The target was an EscU/YscU/HrcU family type III secretion system export apparatus switch protein from Enterobacterales.

Target sequence: MEYSTQELLDEPMKKVIRDSSAVIVNPTHVAIGIYFDPDNGIMPLVSLKCINDKALAVKAYAKKVGTPVVRYPELARKLYHKYHLFDVMIDQDLLNVMDILIWLKKIEIEGLLRDEMDYTCH

Starting minibinder sequence: NEEEEEEEEDEPEAIMIALYVRFFLRVARSRVQRAGSSGDTEEAIEFVELLLRLFERLQRRHPSPEIEEAIRELRRLLRQLRR

The two are predicted to dock like this:
Amino acid sequence: MEYSTQELLDEPMKKVIRDSSAVIVNPTHVAIGIYFDPDNGIMPLVSLKCINDKALAVKAYAKKVGTPVVRYPELARKLYHKYHLFDVMIDQDLLNVMDILIWLKKIEIEGLLRDEMDYTCH
Amino acid sequence: NEEEEEEEEDEPEAIMIALYVRFFLRVARSRVQRAGSSGDTEEAIEFVELLLRLFERLQRRHPSPEIEEAIRELRRLLRQLRR
């Protein structure tokens, strides 16, 4: 049971996590949320940026509520340093994020979605 | 499995990709139109070039006539911007 994890997150943050398309993580250090909503005209953007204990709380809550968690340390660090909250993906990051979102959908369709996936470009 | 078409089409994935392609084309057309009105085309060119890279990657993984047509449309928009 993750009582302390839930206490680090207020309701607005919990809603952001639930609404995010994915949370990209450097396992114990960084959590970056991605929100993409083409039906409402929204380009892929950073929905949350958290580090340390809050990043662990975000990851745990995302797993609990079924928001995809993707381990991709290099991208998580890059996005953390390059983007502010609510910035839209640009350059190569748009391509990399879209690769992840499409990959997640394929895994979901195939019934292979896990509470945390490890992204590698093998 | 999707109902009758799951195995051969991966229909839900293909539908989602088609939706994304149509969305990005709509954004691209809007940016090109704004650039034509303002005369400031560099940002629109960069965006269309980025989408070409995205759509070419999608076509390699998920070939479809719709993506192929979208790539042709993006190339047409790029030529328009450069004139």

All structures were computed, and every binding outcome was inferred from them rather than measured.

The first variant changed binder phenylalanine 24 to histidine, leucine 50 to methionine and arginine 57 to lysine, and was predicted to bind far more weakly than the starting design, which remained the baseline. Phe24, on the binder's first helix, had rested against target Phe36, Met43, Pro44 and Met98. On the second helix, Leu50 had met target Asp91, Leu94 and Leu95, and Arg57 had formed a salt bridge with target Asp99. The variant could not be placed reliably. Polar histidine plausibly suited the nonpolar patch poorly, although no edit was tested alone.

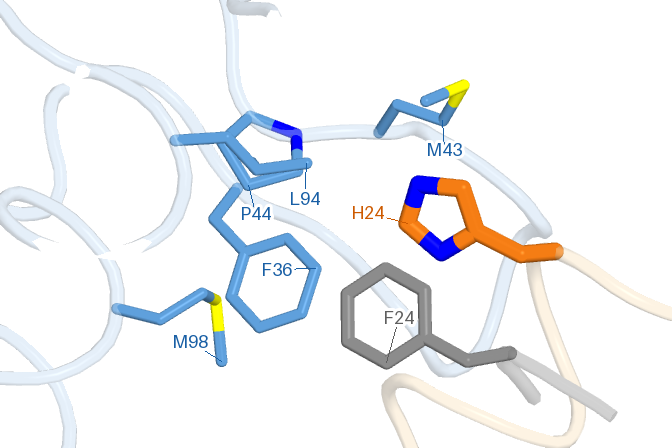
Binder phenylalanine 24 (gray) to histidine (orange), with target Phe36, Met43, Pro44 and Met98 (blue). Each close-up shows one of several predicted models, with close polar atoms joined by dashes; some don't hold up in repeat predictions, and the text doesn't count them.

Changing glutamate 5 to phenylalanine, glutamate 13 to methionine and leucine 50 to valine raised predicted affinity, and this variant became the baseline. Where binder Glu13 had met only target Lys106, Met13 also reached Lys105 and Ile109, suggesting that a flexible nonpolar chain suited the isoleucine and the lysines' hydrocarbon stems. Binder Val50 kept the leucine's partners, loop position 5 made no lasting contact either way, and Ile17 lost its contact with target Ile102.

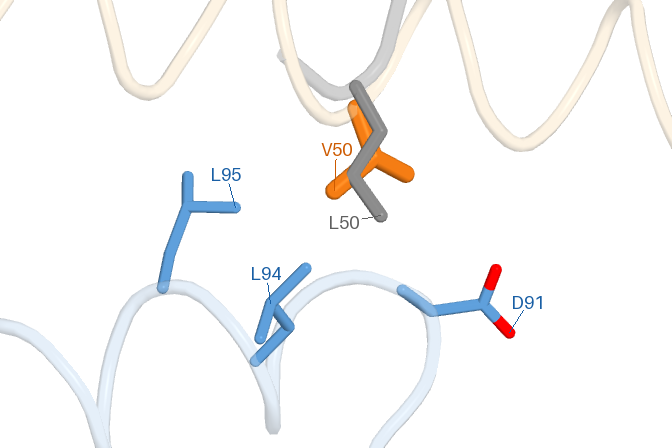
Binder leucine 50 to valine, beside target Asp91, Leu94 and Leu95.

With tyrosine 20 to glutamine, phenylalanine 23 to tyrosine and arginine 53 to tyrosine, predicted affinity fell sharply. Binder Tyr20 had spanned target Phe36, Pro38, Met98 and Ile102, while Phe23 had covered target Phe36, Pro38, Gly41 and Met43; binder Arg53 had been peripheral. No dependable complex emerged, but removing one ring and adding a hydroxyl to the other may have disrupted this hydrophobic cluster.

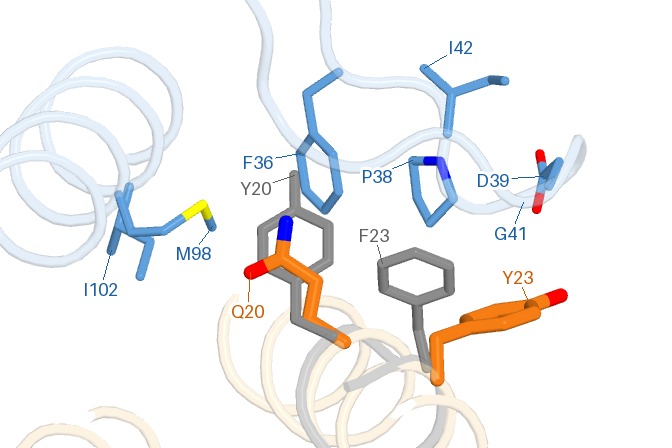
Binder tyrosine 20 to glutamine and phenylalanine 23 to tyrosine, overlaid on the baseline pose near target Phe36, Pro38 and Met98.

The combination of glutamate 9 to aspartate, phenylalanine 24 to tyrosine and leucine 54 to alanine was predicted to diminish binding greatly. The binder's placement became uncertain. Aspartate retained the negative charge that had lain near target Glu110, tyrosine brought a hydroxyl to a nonpolar site, and alanine was probably too short to replace Leu54 against target Leu95 and Met98.

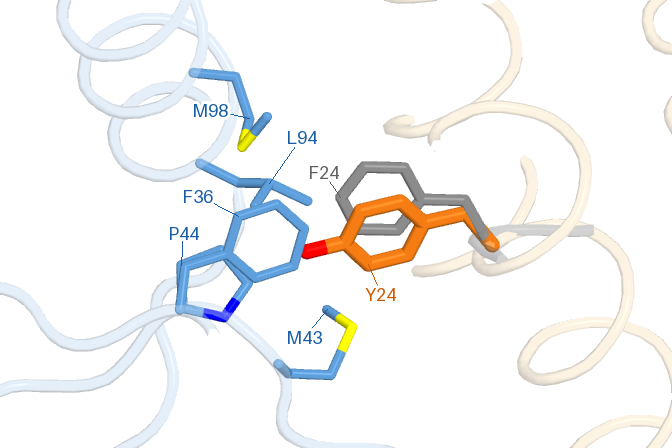
Binder phenylalanine 24 to tyrosine, overlaid on the baseline pose near target Phe36, Met43 and Met98.

A variant carrying leucine 54 to alanine, arginine 57 to tyrosine and leucine 58 to glutamate was predicted to bind much more weakly. It removed nonpolar bulk facing target Leu95 and Met98, gave up the charge paired with target Asp99, and put an acid where Leu58 had grazed target Ile102. Any of these could have contributed, and the new contacts were unresolved.

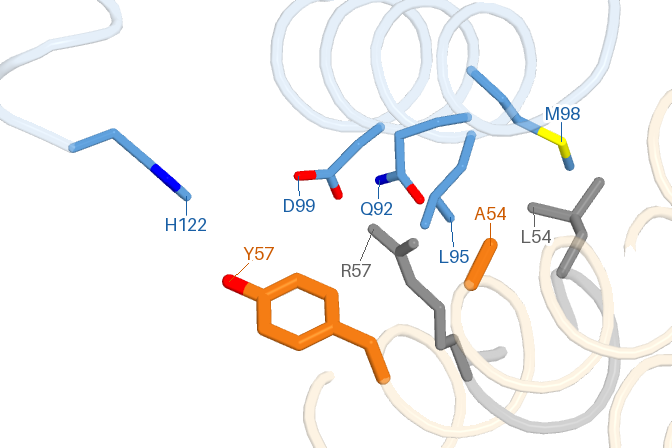
Binder arginine 57 to tyrosine and leucine 54 to alanine, with target Leu95, Met98 and Asp99.

Editing methionine 13 to alanine, tyrosine 20 to arginine and arginine 57 to lysine caused a large fall in predicted affinity. No trustworthy arrangement was found. Alanine lacked methionine's reach toward target Lys105, Lys106 and Ile109, and arginine introduced a charge where the Tyr20 ring had lain among nonpolar target residues. Lysine at least preserved the charge at binder position 57.

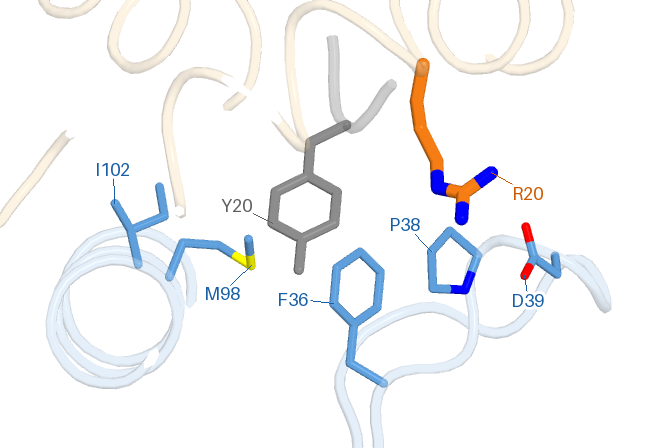
Binder tyrosine 20 to arginine, superimposed on the baseline pose with target Phe36, Pro38, Met98 and Ile102.

Together, methionine 16 to alanine, phenylalanine 47 to tyrosine and leucine 51 to methionine were predicted to diminish binding severely. Binder Ala16 kept target Lys105 but lost Ile102, Tyr47 still met target Met43, and Met51 remained marginal. Elsewhere, binder Met13 lost target Lys105 and Ile109, and Val27 lost target Met43, while binder Pro12, Ile15 and Tyr20 gained target Glu110, Ile109 and Lys105, respectively. This pattern suggested that the first helix had shifted into a less favorable position.

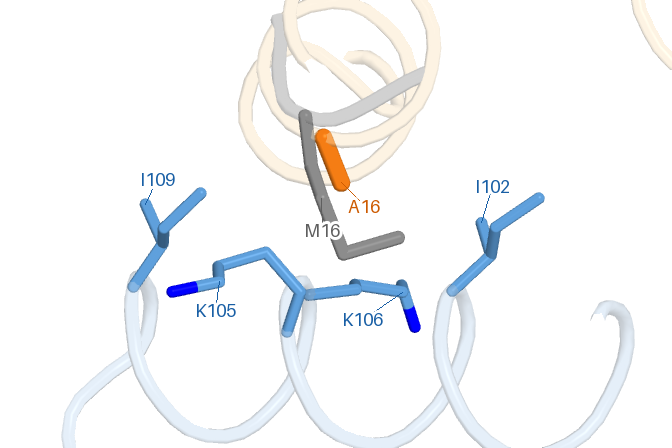
Binder methionine 16 to alanine, with the baseline binder overlaid on the new pose near target Ile102 and Lys105.

The next variant combined phenylalanine 23 to leucine, phenylalanine 47 to tyrosine and leucine 58 to valine, and its predicted affinity dropped steeply. Both binder phenylalanines had contacted target Met43. The model gave no settled binding mode, but leucine may have covered less of the surface around target Phe36 and Pro38, while tyrosine added polarity beside the methionine.

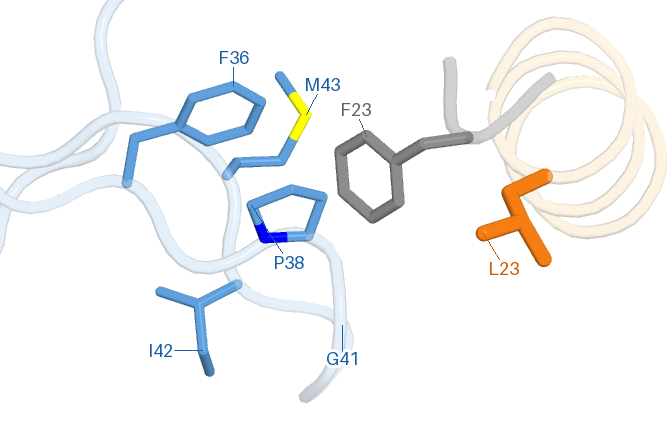
Binder phenylalanine 23 to leucine, overlaid on the baseline pose with target Phe36, Pro38, Gly41 and Met43.

When proline 12 to methionine and methionine 13 to alanine accompanied phenylalanine 23 to leucine, the binder was predicted to bind far more weakly. Its position was poorly defined. Binder Pro12 and Met13 had both leaned on target Ile109, so these edits may have loosened the start of the first helix along with its aromatic middle.

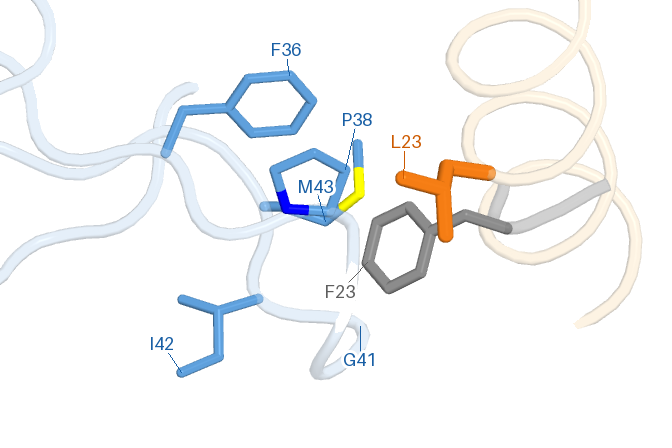
Binder phenylalanine 23 to leucine, beside target Phe36, Pro38, Gly41 and Met43.

Changing glutamate 9 to alanine, serine 30 to glutamate and valine 50 to threonine left predicted affinity essentially unchanged, and the baseline was retained. Binder Ala9 removed a like-charge pairing with target Glu110, and position 30 stayed clear of the target. Thr50, similar in shape to valine, still met target Asp91, Leu94 and Leu95, suggesting that this partly polar site tolerated a hydroxyl.

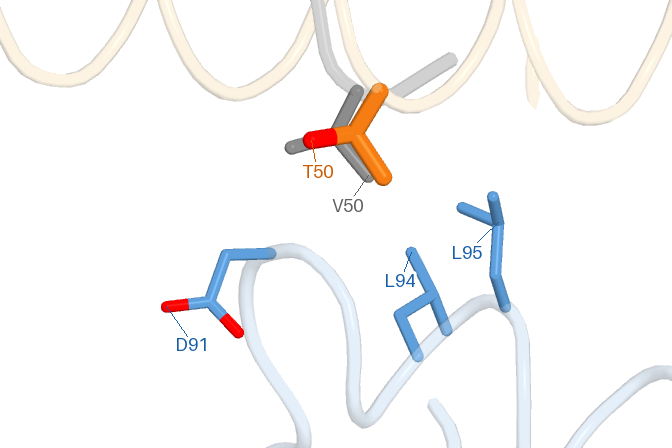
Binder valine 50 to threonine, with target Asp91, Leu94 and Leu95.

The edits methionine 13 to tyrosine, phenylalanine 24 to leucine and arginine 57 to tyrosine greatly lowered predicted affinity. They put a rigid ring in place of the flexible chain near target Lys106, removed the ring facing target Phe36, and took away Arg57's salt bridge to target Asp99. Without a credible model of the complex, their effects could not be traced.

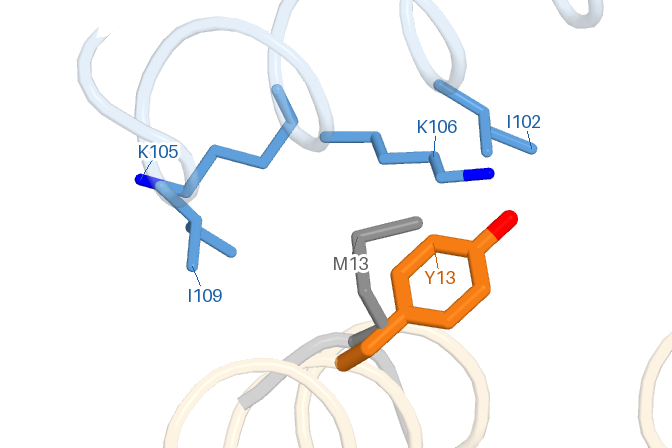
Binder methionine 13 to tyrosine, superimposed on the baseline pose near target Lys105, Lys106 and Ile109.

With phenylalanine 47 to asparagine, arginine 53 to glutamate and arginine 57 to serine, binding was predicted to be much weaker. No reliable geometry was obtained. The second helix had lost a hydrophobic partner for target Met43 and become more negative opposite target Asp91 and Asp99, plausibly trading attraction for repulsion.

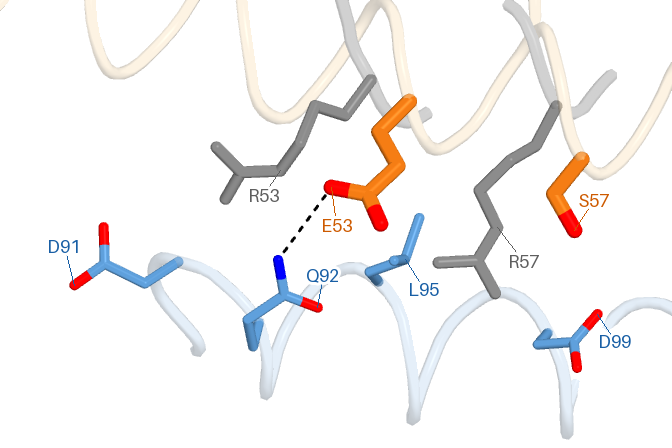
Binder arginine 57 to serine and arginine 53 to glutamate, with target Asp91, Gln92, Leu95 and Asp99.

Another variant introduced proline 12 to tryptophan, methionine 16 to lysine and phenylalanine 47 to isoleucine; predicted affinity fell sharply. The original residues had contacted target Ile109, Ile102 and Lys105, and Met43, respectively. A bulky ring at the helix start or a positive charge near target Lys105 may have interfered, although the modelled complex was too uncertain to tell.

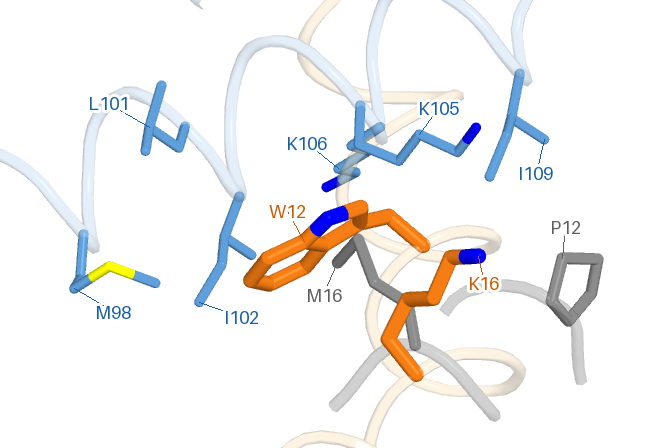
Binder methionine 16 to lysine and proline 12 to tryptophan, overlaid on the baseline pose near target Ile102, Lys105 and Ile109.

Editing phenylalanine 24 to asparagine, arginine 31 to leucine and arginine 53 to alanine was predicted to diminish binding drastically. The binder had no well-defined placement. Since both arginines had only skimmed the target, the likeliest cause was the exchange of Phe24 for a small polar residue opposite target Phe36, Met43, Pro44 and Met98.

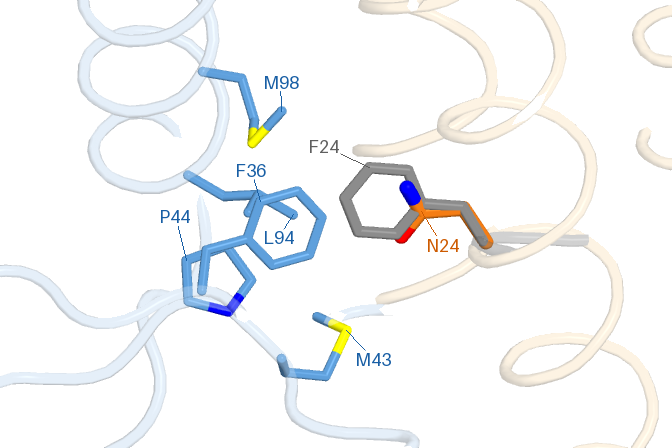
Binder phenylalanine 24 to asparagine, superimposed on the baseline pose with target Phe36, Met43, Pro44 and Met98.

A variant carrying leucine 19 to lysine, arginine 31 to threonine and leucine 58 to methionine was predicted to bind more tightly and became the baseline. Binder Leu19 had made no persistent contact, whereas Lys19 lay against target Pro38 and Asp39 and formed a salt bridge with the latter. Met58 settled against target Ile102, which leucine had only brushed, and binder Ile17 regained contact with it. Thr31 gave up a faint contact with target Met43. The new charge pair and the fuller nonpolar packing could both have contributed.

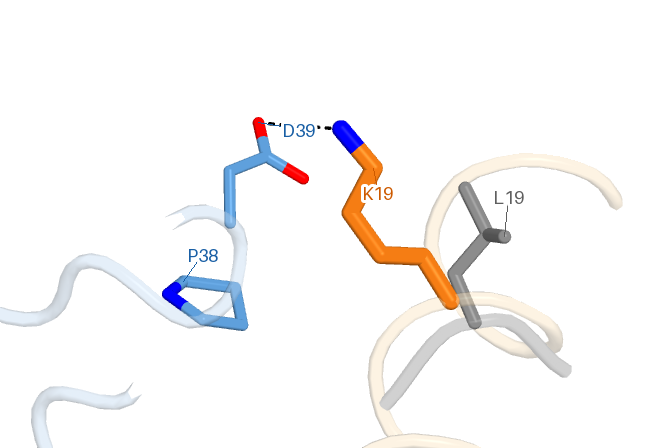
Binder leucine 19 to lysine, beside target Pro38 and Asp39.

Against this baseline, tyrosine 20 to arginine, valine 50 to isoleucine and arginine 57 to serine produced a large drop in predicted affinity. The new contacts could not be established. Isoleucine was a modest change near target Asp91 and Leu95, so the more probable causes were a charge facing target Phe36 and Met98 and the loss of Arg57's pairing with target Asp99.

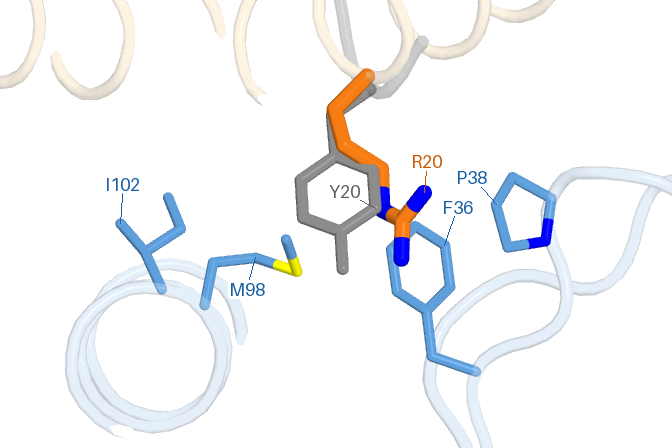
Binder tyrosine 20 to arginine, overlaid on the baseline pose near target Phe36, Pro38, Met98 and Ile102.

After the edits methionine 13 to serine, arginine 26 to serine and methionine 58 to glutamate, the binder was predicted to bind far more weakly. It could not be positioned with any certainty. Arg26 had scarcely reached target Pro38, but the methionines had covered target Ile102, Lys105, Lys106 and Ile109 between them. A short polar residue and an acid were probably poor replacements for that packing.

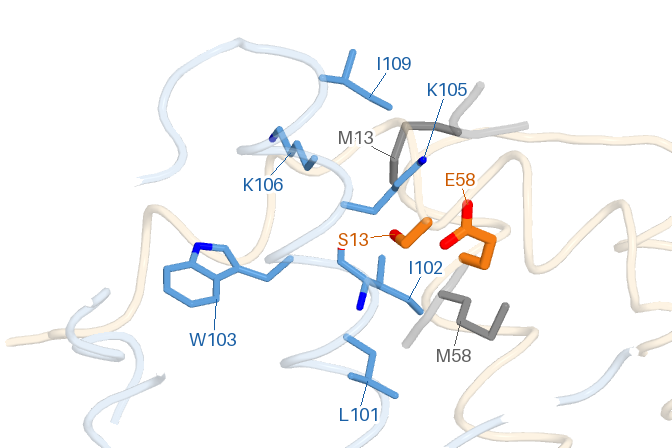
Binder methionine 13 to serine and methionine 58 to glutamate, overlaid on the baseline pose near target Ile102, Lys106 and Ile109.

Changing glutamate 8 to arginine, glutamate 9 to valine and methionine 16 to valine made little difference to predicted affinity, and the edits were not kept. Binder Arg8 lightly touched target Ile109, and Val9 met target Ile109 and Glu110 without the former like-charge pairing. Val16 kept target Lys105 but lost Ile102. Small gains and losses may have cancelled, or these contacts may have mattered little.

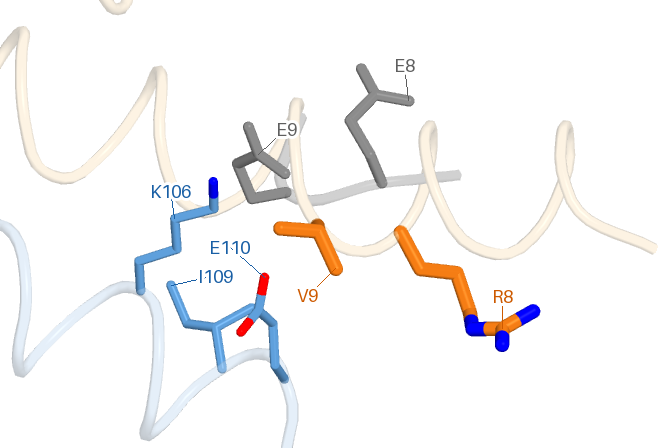
Binder glutamate 9 to valine and glutamate 8 to arginine, with target Lys106, Ile109 and Glu110.

With methionine 13 to isoleucine, tyrosine 20 to phenylalanine and phenylalanine 47 to methionine, predicted affinity fell. Binder Phe20 retained all of tyrosine's packing partners, but Ile13 no longer reached target Ile109, and Met47 did not hold target Met43. Binder Val50 and Arg53 also lost target Leu95, although Arg57 gained packing against target Asp99. These losses offered a likelier explanation than the missing hydroxyl.

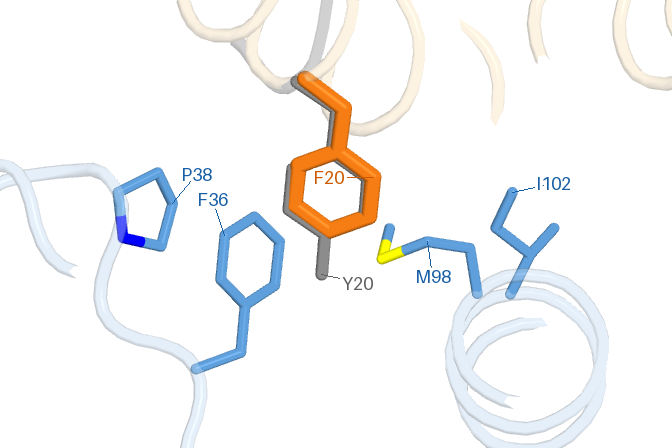
Binder tyrosine 20 to phenylalanine, with target Phe36, Pro38, Met98 and Ile102.

The best design overall carried glutamate 5 to phenylalanine, glutamate 13 to methionine, leucine 19 to lysine, arginine 31 to threonine, leucine 50 to valine and leucine 58 to methionine. It was predicted to bind far more tightly than the starting design, with a confidently modelled interface.

Final sequence: NEEEFEEEEDEPMAIMIAKYVRFFLRVARSTVQRAGSSGDTEEAIEFVEVLLRLFERMQRRHPSPEIEEAIRELRRLLRQLRR

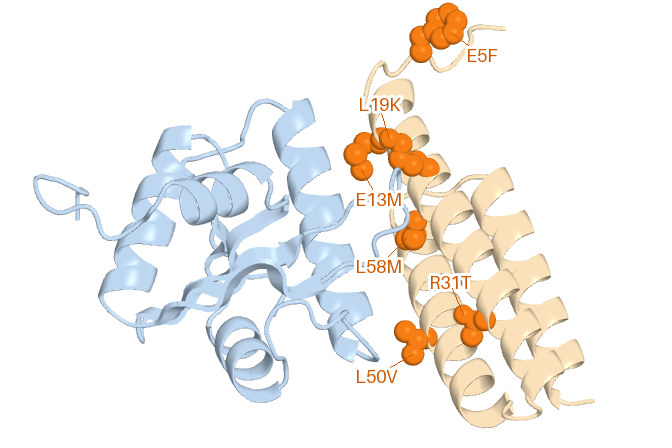
The final complex, with the target in pale blue, the binder in pale orange and side chains that differ from the start as orange spheres.

Because edits came in groups, the preferences at individual positions remained inferences. The predictions favored an aromatic core of binder Tyr20, Phe23 and Phe24 over target Phe36, Pro38, Met43 and Met98, supported by Phe47 against target Met43 and Leu54 against target Leu95 and Met98. They also favored long, flexible nonpolar side chains at binder positions 13 and 58, where methionines reached target Ile109 and Ile102. Around this hydrophobic surface, positive binder residues matched the target's acids: Lys19 paired with target Asp39, and Arg57 and Arg61 with target Asp99.

Binder position 50 accepted valine or threonine, position 16 accepted valine in one combination, and positions 8, 9 and 30 appeared permissive. The predictions disfavored variants that removed the core rings or made them more polar, shortened Leu54, replaced Arg57, put small or aromatic residues at position 13, or placed acids at positions 53 and 58 of the binder's second helix.